Engineer: Which surface does the nanobody cover on this target, a WGR domain-containing protein from Enterobacterales?

Analyst: It covers one face of a helix, the loop after it and the neighboring N-terminal segment, a largely hydrophobic patch with polar edges. All structures and binding effects here come from prediction, with no laboratory measurement behind them.

Engineer: The target sequence is MPRFEKGTRFYTLTLEQDLLGDWVVVTVYGRTGSSLGQVRIHAFPDKGEAQRYFDAECVRRLKRGYLSASS

The starting nanobody, numbered sequentially rather than by an antibody scheme, is EVQLVESGGGLVQPGGSLRLSCAASGGTLSTIFIGWFRQAPGKEREFVAAIFHNTGLKAYADSVKGRFTISADNSKNTAYLQMNSLKPEDTAVYYCAKFDSGGRYDWGQGTLVTVSS

Structure prediction before any mutation:
Amino acid sequence: MPRFEKGTRFYTLTLEQDLLGDWVVVTVYGRTGSSLGQVRIHAFPDKGEAQRYFDAECVRRLKRGYLSASS
Amino acid sequence: EVQLVESGGGLVQPGGSLRLSCAASGGTLSTIFIGWFRQAPGKEREFVAAIFHNTGLKAYADSVKGRFTISADNSKNTAYLQMNSLKPEDTAVYYCAKFDSGGRYDWGQGTLVTVSS
């Protein structure tokens, strides 16, 4: 599961297809050690549109200084 | 196991150009993006550029936009960073990284770029 981290903040996102055939980008973000994280769900009928949204969210995290948890 | 091999670093004068290469091999997970990051002495590693596998989207840090160009040759699993109009503040160890569908970065060993007169 793709995960971005900056200090105690985390941001994860997945691209899935639901039971209705819609493409869904699910984001979960918050602070490590907090139970108050947020979940957002964005549904798209087209995989290409969902993929572009997914990639754009990754870019936003990278520009804001979120890096992987590893190293 | 994923292996990343960077090349193309060196010493260059301000205003000069360098081209970095990153060849990736191994691993079983699909690539989300291949990117370049850099770390100057005493500073945190920072994002430089990325190219996204599925969409071809290219992204740049504001500090390098307009001067650096990322590209890829997917047939060779290789990413390139063309660095133009280099400045002393671009001096850093440049790391190639692959971000895969499992949400992991795999990092190269780094290549040193020194911009000095």

The first round is G102S, in CDR3. How does it fare?

Analyst: It ranks worse than the parent. Binder Gly102 makes a backbone-to-backbone hydrogen bond with target Met1, and serine keeps it, so the contacts leave the drop unexplained.

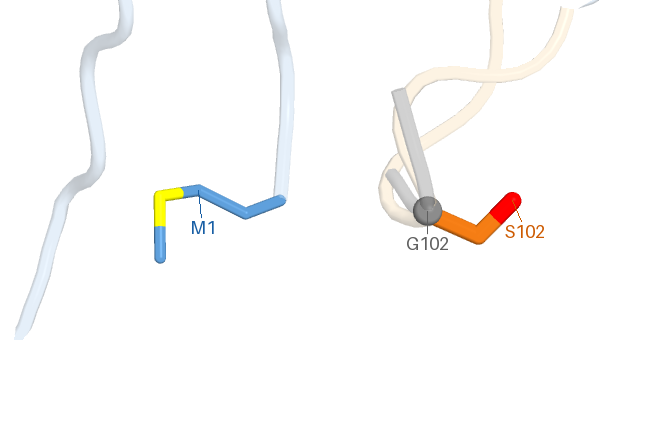
G102S beside target Met1, with the old side chain in gray, the new one in orange and target residues in blue. Each close-up shows one of several predicted models, with close polar atoms joined by dashes; the text goes by what most predictions agree on, which may be fewer bonds.

Engineer: What about N54R, in CDR2?

Analyst: It is a far poorer predicted binder. Arginine rests against target Gln51, as the asparagine does, but brings a positive charge close to target Lys47, which probably repels it. Binder Thr55 also loses contact with target Arg52.

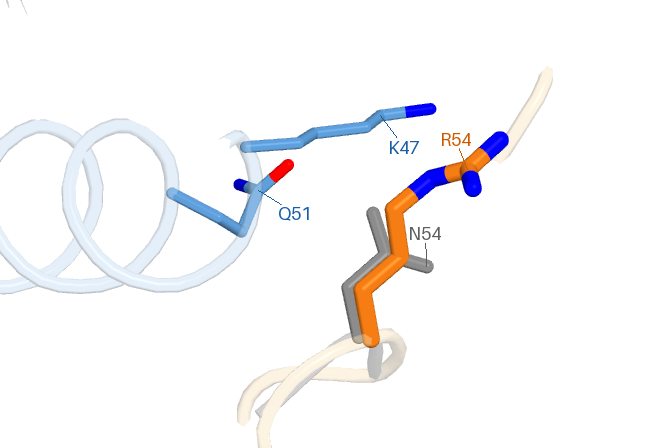
N54R with target Lys47 and Gln51.

Engineer: And G103N, in CDR3?

Analyst: The design is predicted to bind more weakly. Glycine only grazes target Met1, Pro2 and Arg3, whereas asparagine packs against all three and hydrogen-bonds to the Arg3 backbone. Binder Ser101 also gains a backbone bond with Met1. These gains don't account for the result; perhaps the loop needs glycine's conformational freedom.

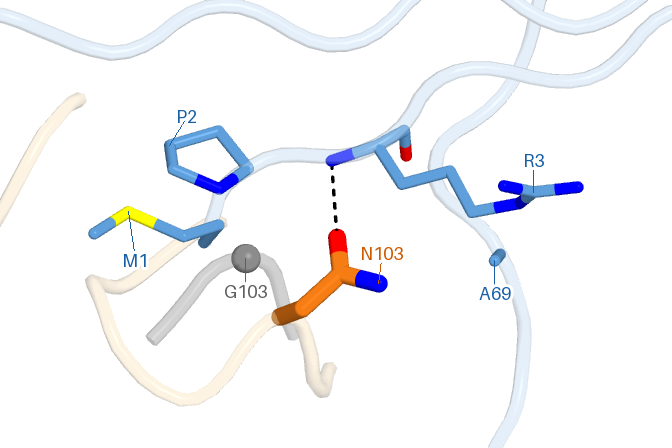
G103N with target Met1, Pro2, Arg3 and Ala69.

Engineer: What does F52L do in CDR2?

Analyst: It ranks far worse. Binder Phe52 lies across Asp55, Cys58 and Val59 of the target helix, and with leucine the complex has no reliable predicted arrangement. The smaller side chain probably cannot cover what the flat ring does.

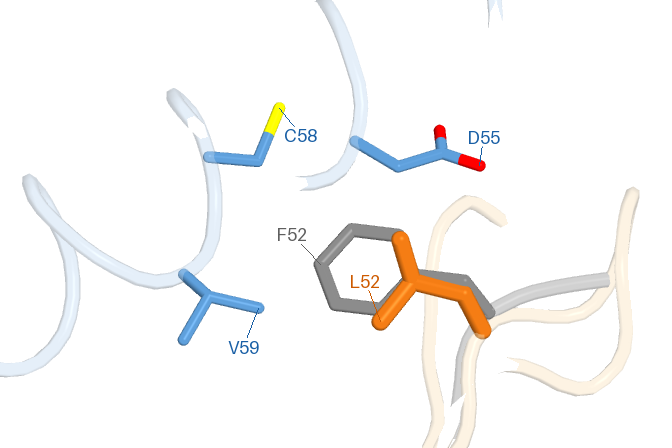
F52L with target Asp55, Cys58 and Val59.

Engineer: How does G102E compare?

Analyst: It is a poorer predicted binder than the parent. The backbone hydrogen bond to target Met1 disappears, leaving glutamate in only faint contact. A new salt bridge between binder Asp62 and target Lys63 does not appear to compensate.

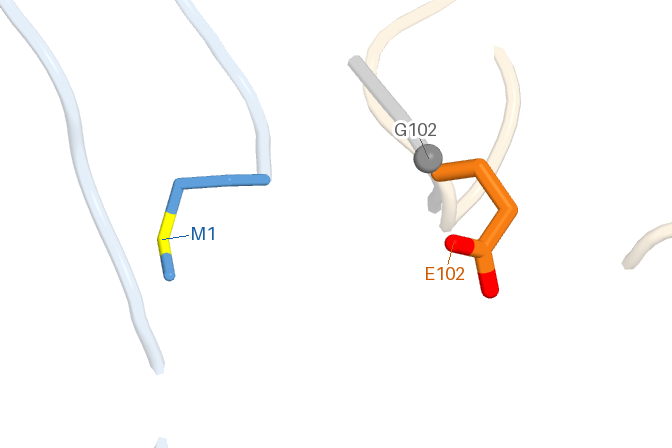
G102E with target Met1.

Engineer: What happens with I32M, in CDR1?

Analyst: It is predicted to be very damaging. Binder Ile32 sits against target Pro2 and Phe54, spanning the N-terminus and the helix. With methionine, the nanobody cannot be placed with confidence, which suggests that a compact, branched side chain fits better than a long, flexible one.

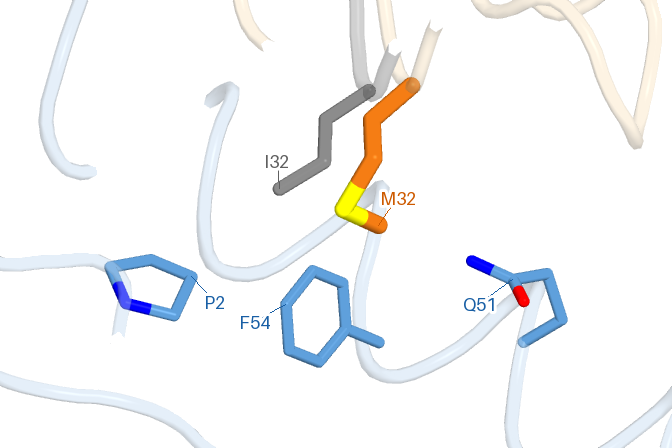
I32M with target Pro2, Gln51 and Phe54.

Engineer: And F52I?

Analyst: That ranks far below the parent. The ring's packing on target Asp55, Cys58 and Val59 gives way to an uncertain binding mode, as with leucine. Hydrophobicity alone seems insufficient here.

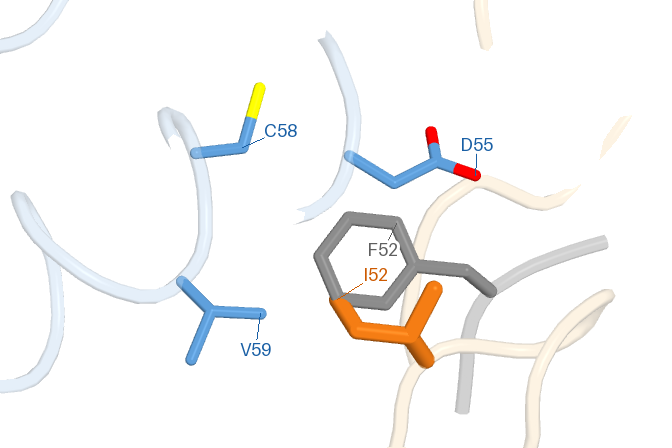
F52I with target Asp55, Cys58 and Val59.

Engineer: What comes of A50N, in CDR2?

Analyst: It is predicted to destabilize the complex severely. Alanine just brushes target Leu62, and asparagine brushes both Val59 and Leu62. The backbone of binder Tyr60 gains a hydrogen bond to target Lys63, but binder Asn54 and Thr55 lose their packing on target Gln51 and Arg52, respectively. A larger, polar group beside this hydrophobic patch may displace CDR2.

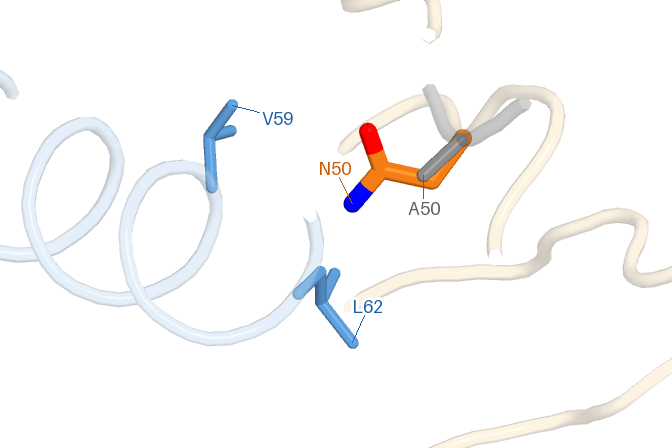
A50N with target Val59 and Leu62.

Engineer: This round combines F99L, S101Y and G102S, all in CDR3. What is the outcome?

Analyst: The combination ranks better and becomes the parent. Binder Ser101 only skims target Met1 and Pro2, but tyrosine reaches the helix, hydrogen-bonding to Gln51 and packing against Phe54. Binder Leu99 keeps the phenylalanine's contact with target Phe4 while giving up Pro2. Binder Ser102 preserves the backbone bond to target Met1, and binder Tyr105 loses target Leu67.

Engineer: Can one mutation take the credit?

Analyst: No. The tyrosine is a plausible contributor, but it is never tried alone. G102S by itself ranks worse, so either its effect depends on its neighbors or the others outweigh it.

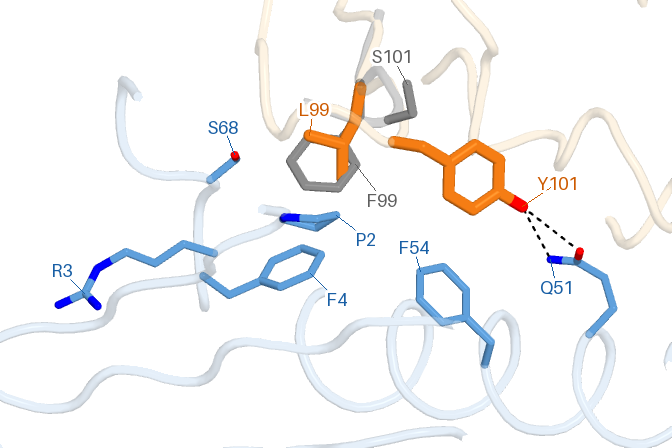
F99L and S101Y with target Pro2, Arg3, Phe4, Gln51, Phe54 and Ser68.

Engineer: On that parent, what does F33D do in CDR1?

Analyst: Predicted binding is much weaker. Binder Phe33 packs against target Phe4 and Leu62, while the aspartate variant yields no trustworthy placement. Trading a ring for a short, charged group likely removes packing and makes the site costly to bury.

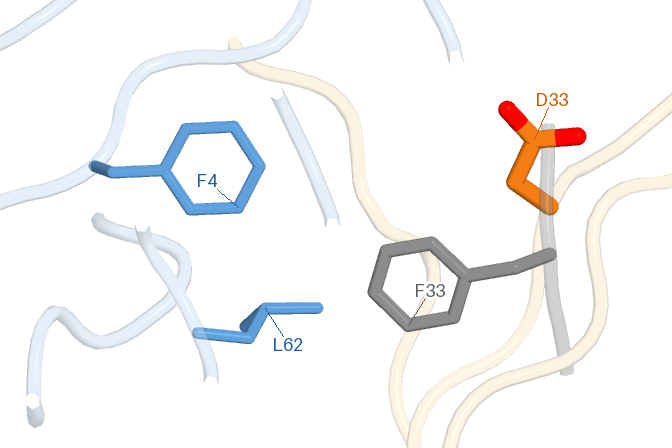
F33D with target Phe4 and Leu62.

Engineer: How about T55D in CDR2, with D100V and Y101F in CDR3?

Analyst: Together they rank far worse. Binder Thr55 hydrogen-bonds to target Asp55 and packs on Gln51 and Arg52; aspartate instead sets one negative charge beside another. Binder Phe101 packs on target Gln51 and Phe54 but lacks the hydroxyl for the hydrogen bond. Position 100 hardly reaches target Pro2 either way, and binder Leu99 loses target Phe4. Repulsion and lost hydrogen bonds are plausible causes, though their shares cannot be separated.

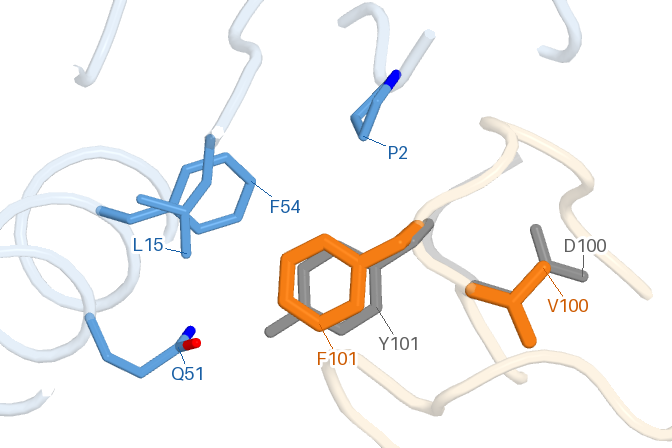
Y101F and D100V with target Pro2, Leu15, Gln51 and Phe54.

Engineer: And A50M?

Analyst: It is predicted to be highly damaging. Alanine makes only glancing contact with target Leu62, yet methionine leaves the binding mode unresolved. Since both a polar and a nonpolar replacement fare badly, the likely constraint is space.

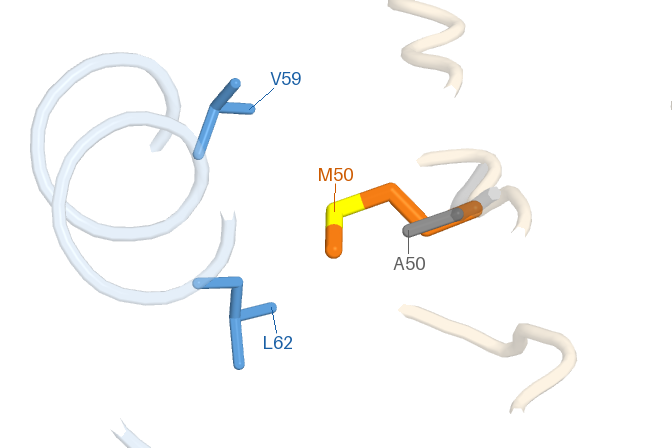
A50M with target Val59 and Leu62.

Engineer: What do T55M, L99F and Y101E do together?

Analyst: They make a much poorer predicted binder. Binder Met55 keeps the packing on target Gln51 and Arg52 but loses the hydrogen bond to Asp55. Binder Glu101 exchanges the tyrosine's contacts with target Gln51 and Phe54 for a backbone bond to Met1. Binder Phe99 regains target Pro2, and binder Asn54 gains a hydrogen bond to target Gln51. The losses along the helix may dominate, but no single mutation can be blamed.

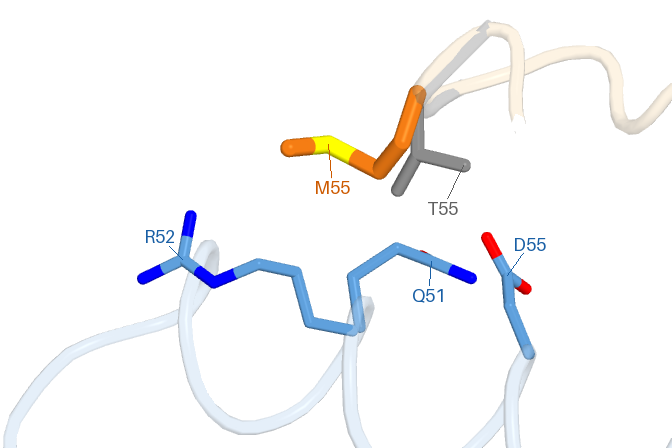
T55M with target Gln51, Arg52 and Asp55.

Engineer: What is the result for Y105W, in CDR3?

Analyst: It is predicted to bind more tightly and is carried forward as the parent. The tyrosine packs only on target Ser68. Tryptophan covers Phe4, Leu67 and Ser68 and hydrogen-bonds to the Arg3 backbone. In the binder's framework, Arg45 now meets target Leu67, and Trp107 both packs on and hydrogen-bonds to target Ser68, although binder Thr55 loses target Arg52. The broad indole, with its hydrogen-bond donor, seems well suited to spanning the target's N-terminal strand and the loop after the helix.

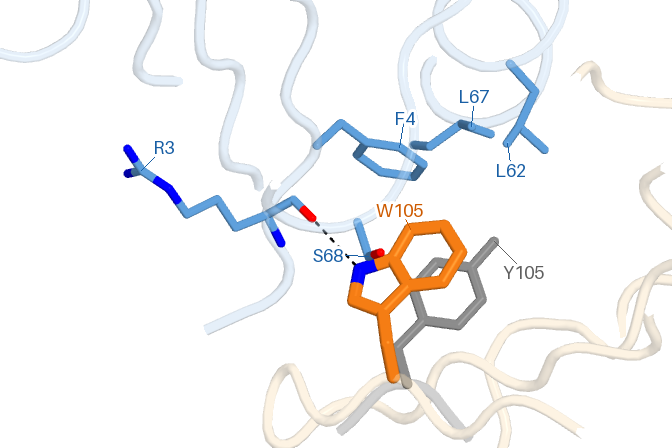
Y105W with target Arg3, Phe4, Leu62, Leu67 and Ser68.

Engineer: How does F52L fare on this parent?

Analyst: It ranks worse. Leucine retains target Asp55 but loses Cys58 and Val59, while binder Thr55 and Leu57 lose their packing on target Gln51 and Asp55, respectively. The penalty is milder than before, perhaps because the altered CDR3 helps hold the complex, but the ring is still favored.

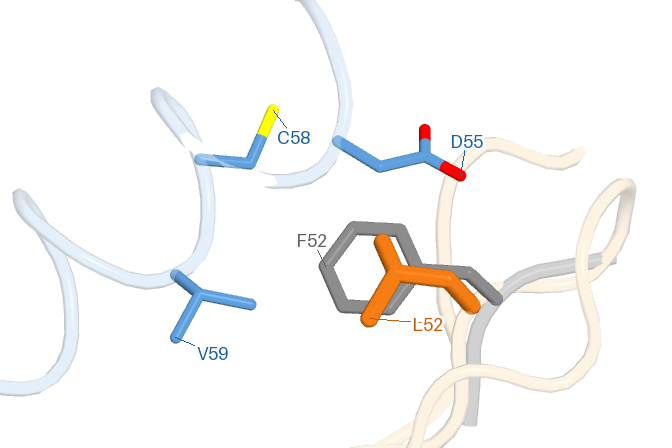
F52L with target Asp55, Cys58 and Val59.

Engineer: And L57I, in CDR2?

Analyst: It is predicted to be tolerated, ranking about level with the parent, which stays in place. Leucine packs on target Asp55, whereas isoleucine only skims Asp55 and Val59, and binder Thr55 recovers target Arg52. The exact shape here seems to matter little.

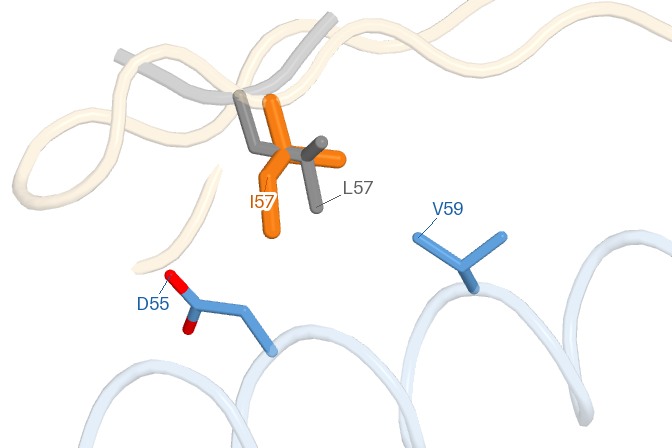
L57I with target Asp55 and Val59.

Engineer: What does F33I do?

Analyst: It is predicted to destabilize the complex greatly. Isoleucine contacts target Cys58 in place of Phe4 and Leu62. Binder Arg45, Asn54 and Tyr101 lose their packing on target Leu67, Gln51 and Phe54, respectively, though Tyr101 gains a backbone bond with target Met1. Alongside F33D, this suggests that the ring helps seat the whole interface.

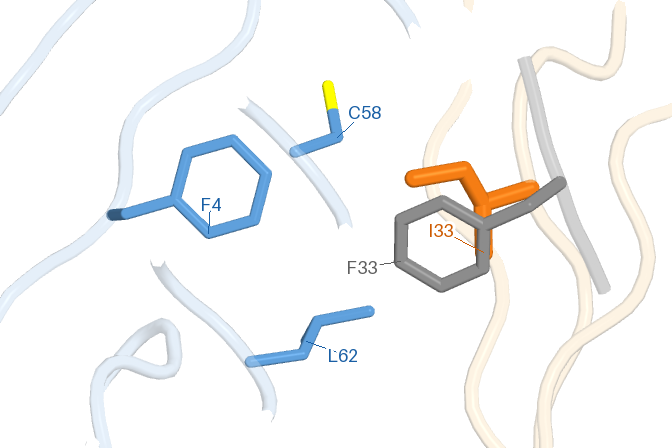
F33I with target Phe4, Cys58 and Leu62.

Engineer: And G103R?

Analyst: It ranks worse than the parent. Glycine lightly touches target Met1 and Pro2; arginine packs on Met1, but binder Ser102 loses its backbone bond to that residue. As with asparagine, adding a side chain may disturb the loop's preferred shape.

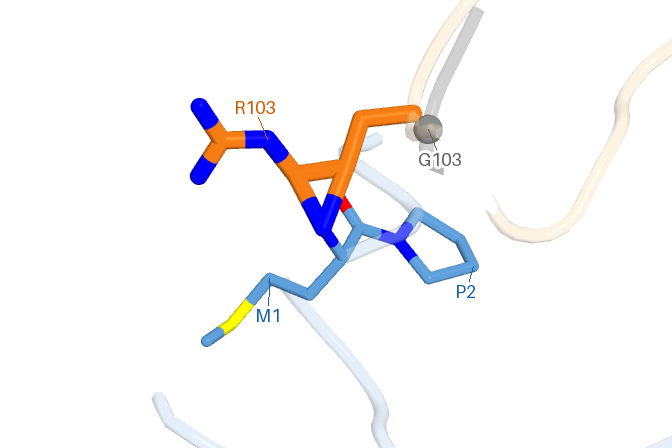
G103R with target Met1 and Pro2.

Engineer: Which design comes out best overall?

Analyst: The one carrying F99L, S101Y, G102S and Y105W. It ranks far better than the start, and its interface is predicted with confidence. Its sequence is EVQLVESGGGLVQPGGSLRLSCAASGGTLSTIFIGWFRQAPGKEREFVAAIFHNTGLKAYADSVKGRFTISADNSKNTAYLQMNSLKPEDTAVYYCAKLDYSGRWDWGQGTLVTVSS

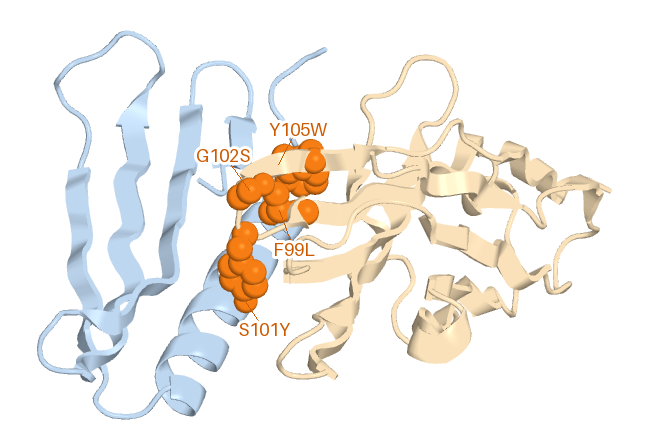
The final complex, with the target in pale blue, the binder in pale orange and side chains that differ from the start as orange spheres.

Engineer: So what does this target want from a binder?

Analyst: The predictions favor aromatic cover for its hydrophobic patch: binder Phe33 on target Phe4 and Leu62, binder Phe52 on target Cys58 and Val59, and binder Trp105 across target Phe4, Leu67 and Ser68. Branched Ile32 suits target Pro2 and Phe54. Framework Phe37 and Phe47 also cover target Leu62, though neither is varied.

At the edges, the favored design hydrogen-bonds through binder Thr55 to target Asp55, binder Tyr101 to target Gln51, binder Trp105 to the backbone of target Arg3, and the backbone of binder Ser102 to target Met1. Evidence for Thr55 and Tyr101 comes only from combined mutations. Binder position 57 accepts leucine or isoleucine.

The predictions argue against replacing the rings at binder positions 33 and 52, enlarging binder Ala50 or Gly103, and placing a positive charge near target Lys47 or, less certainly, a negative one near target Asp55.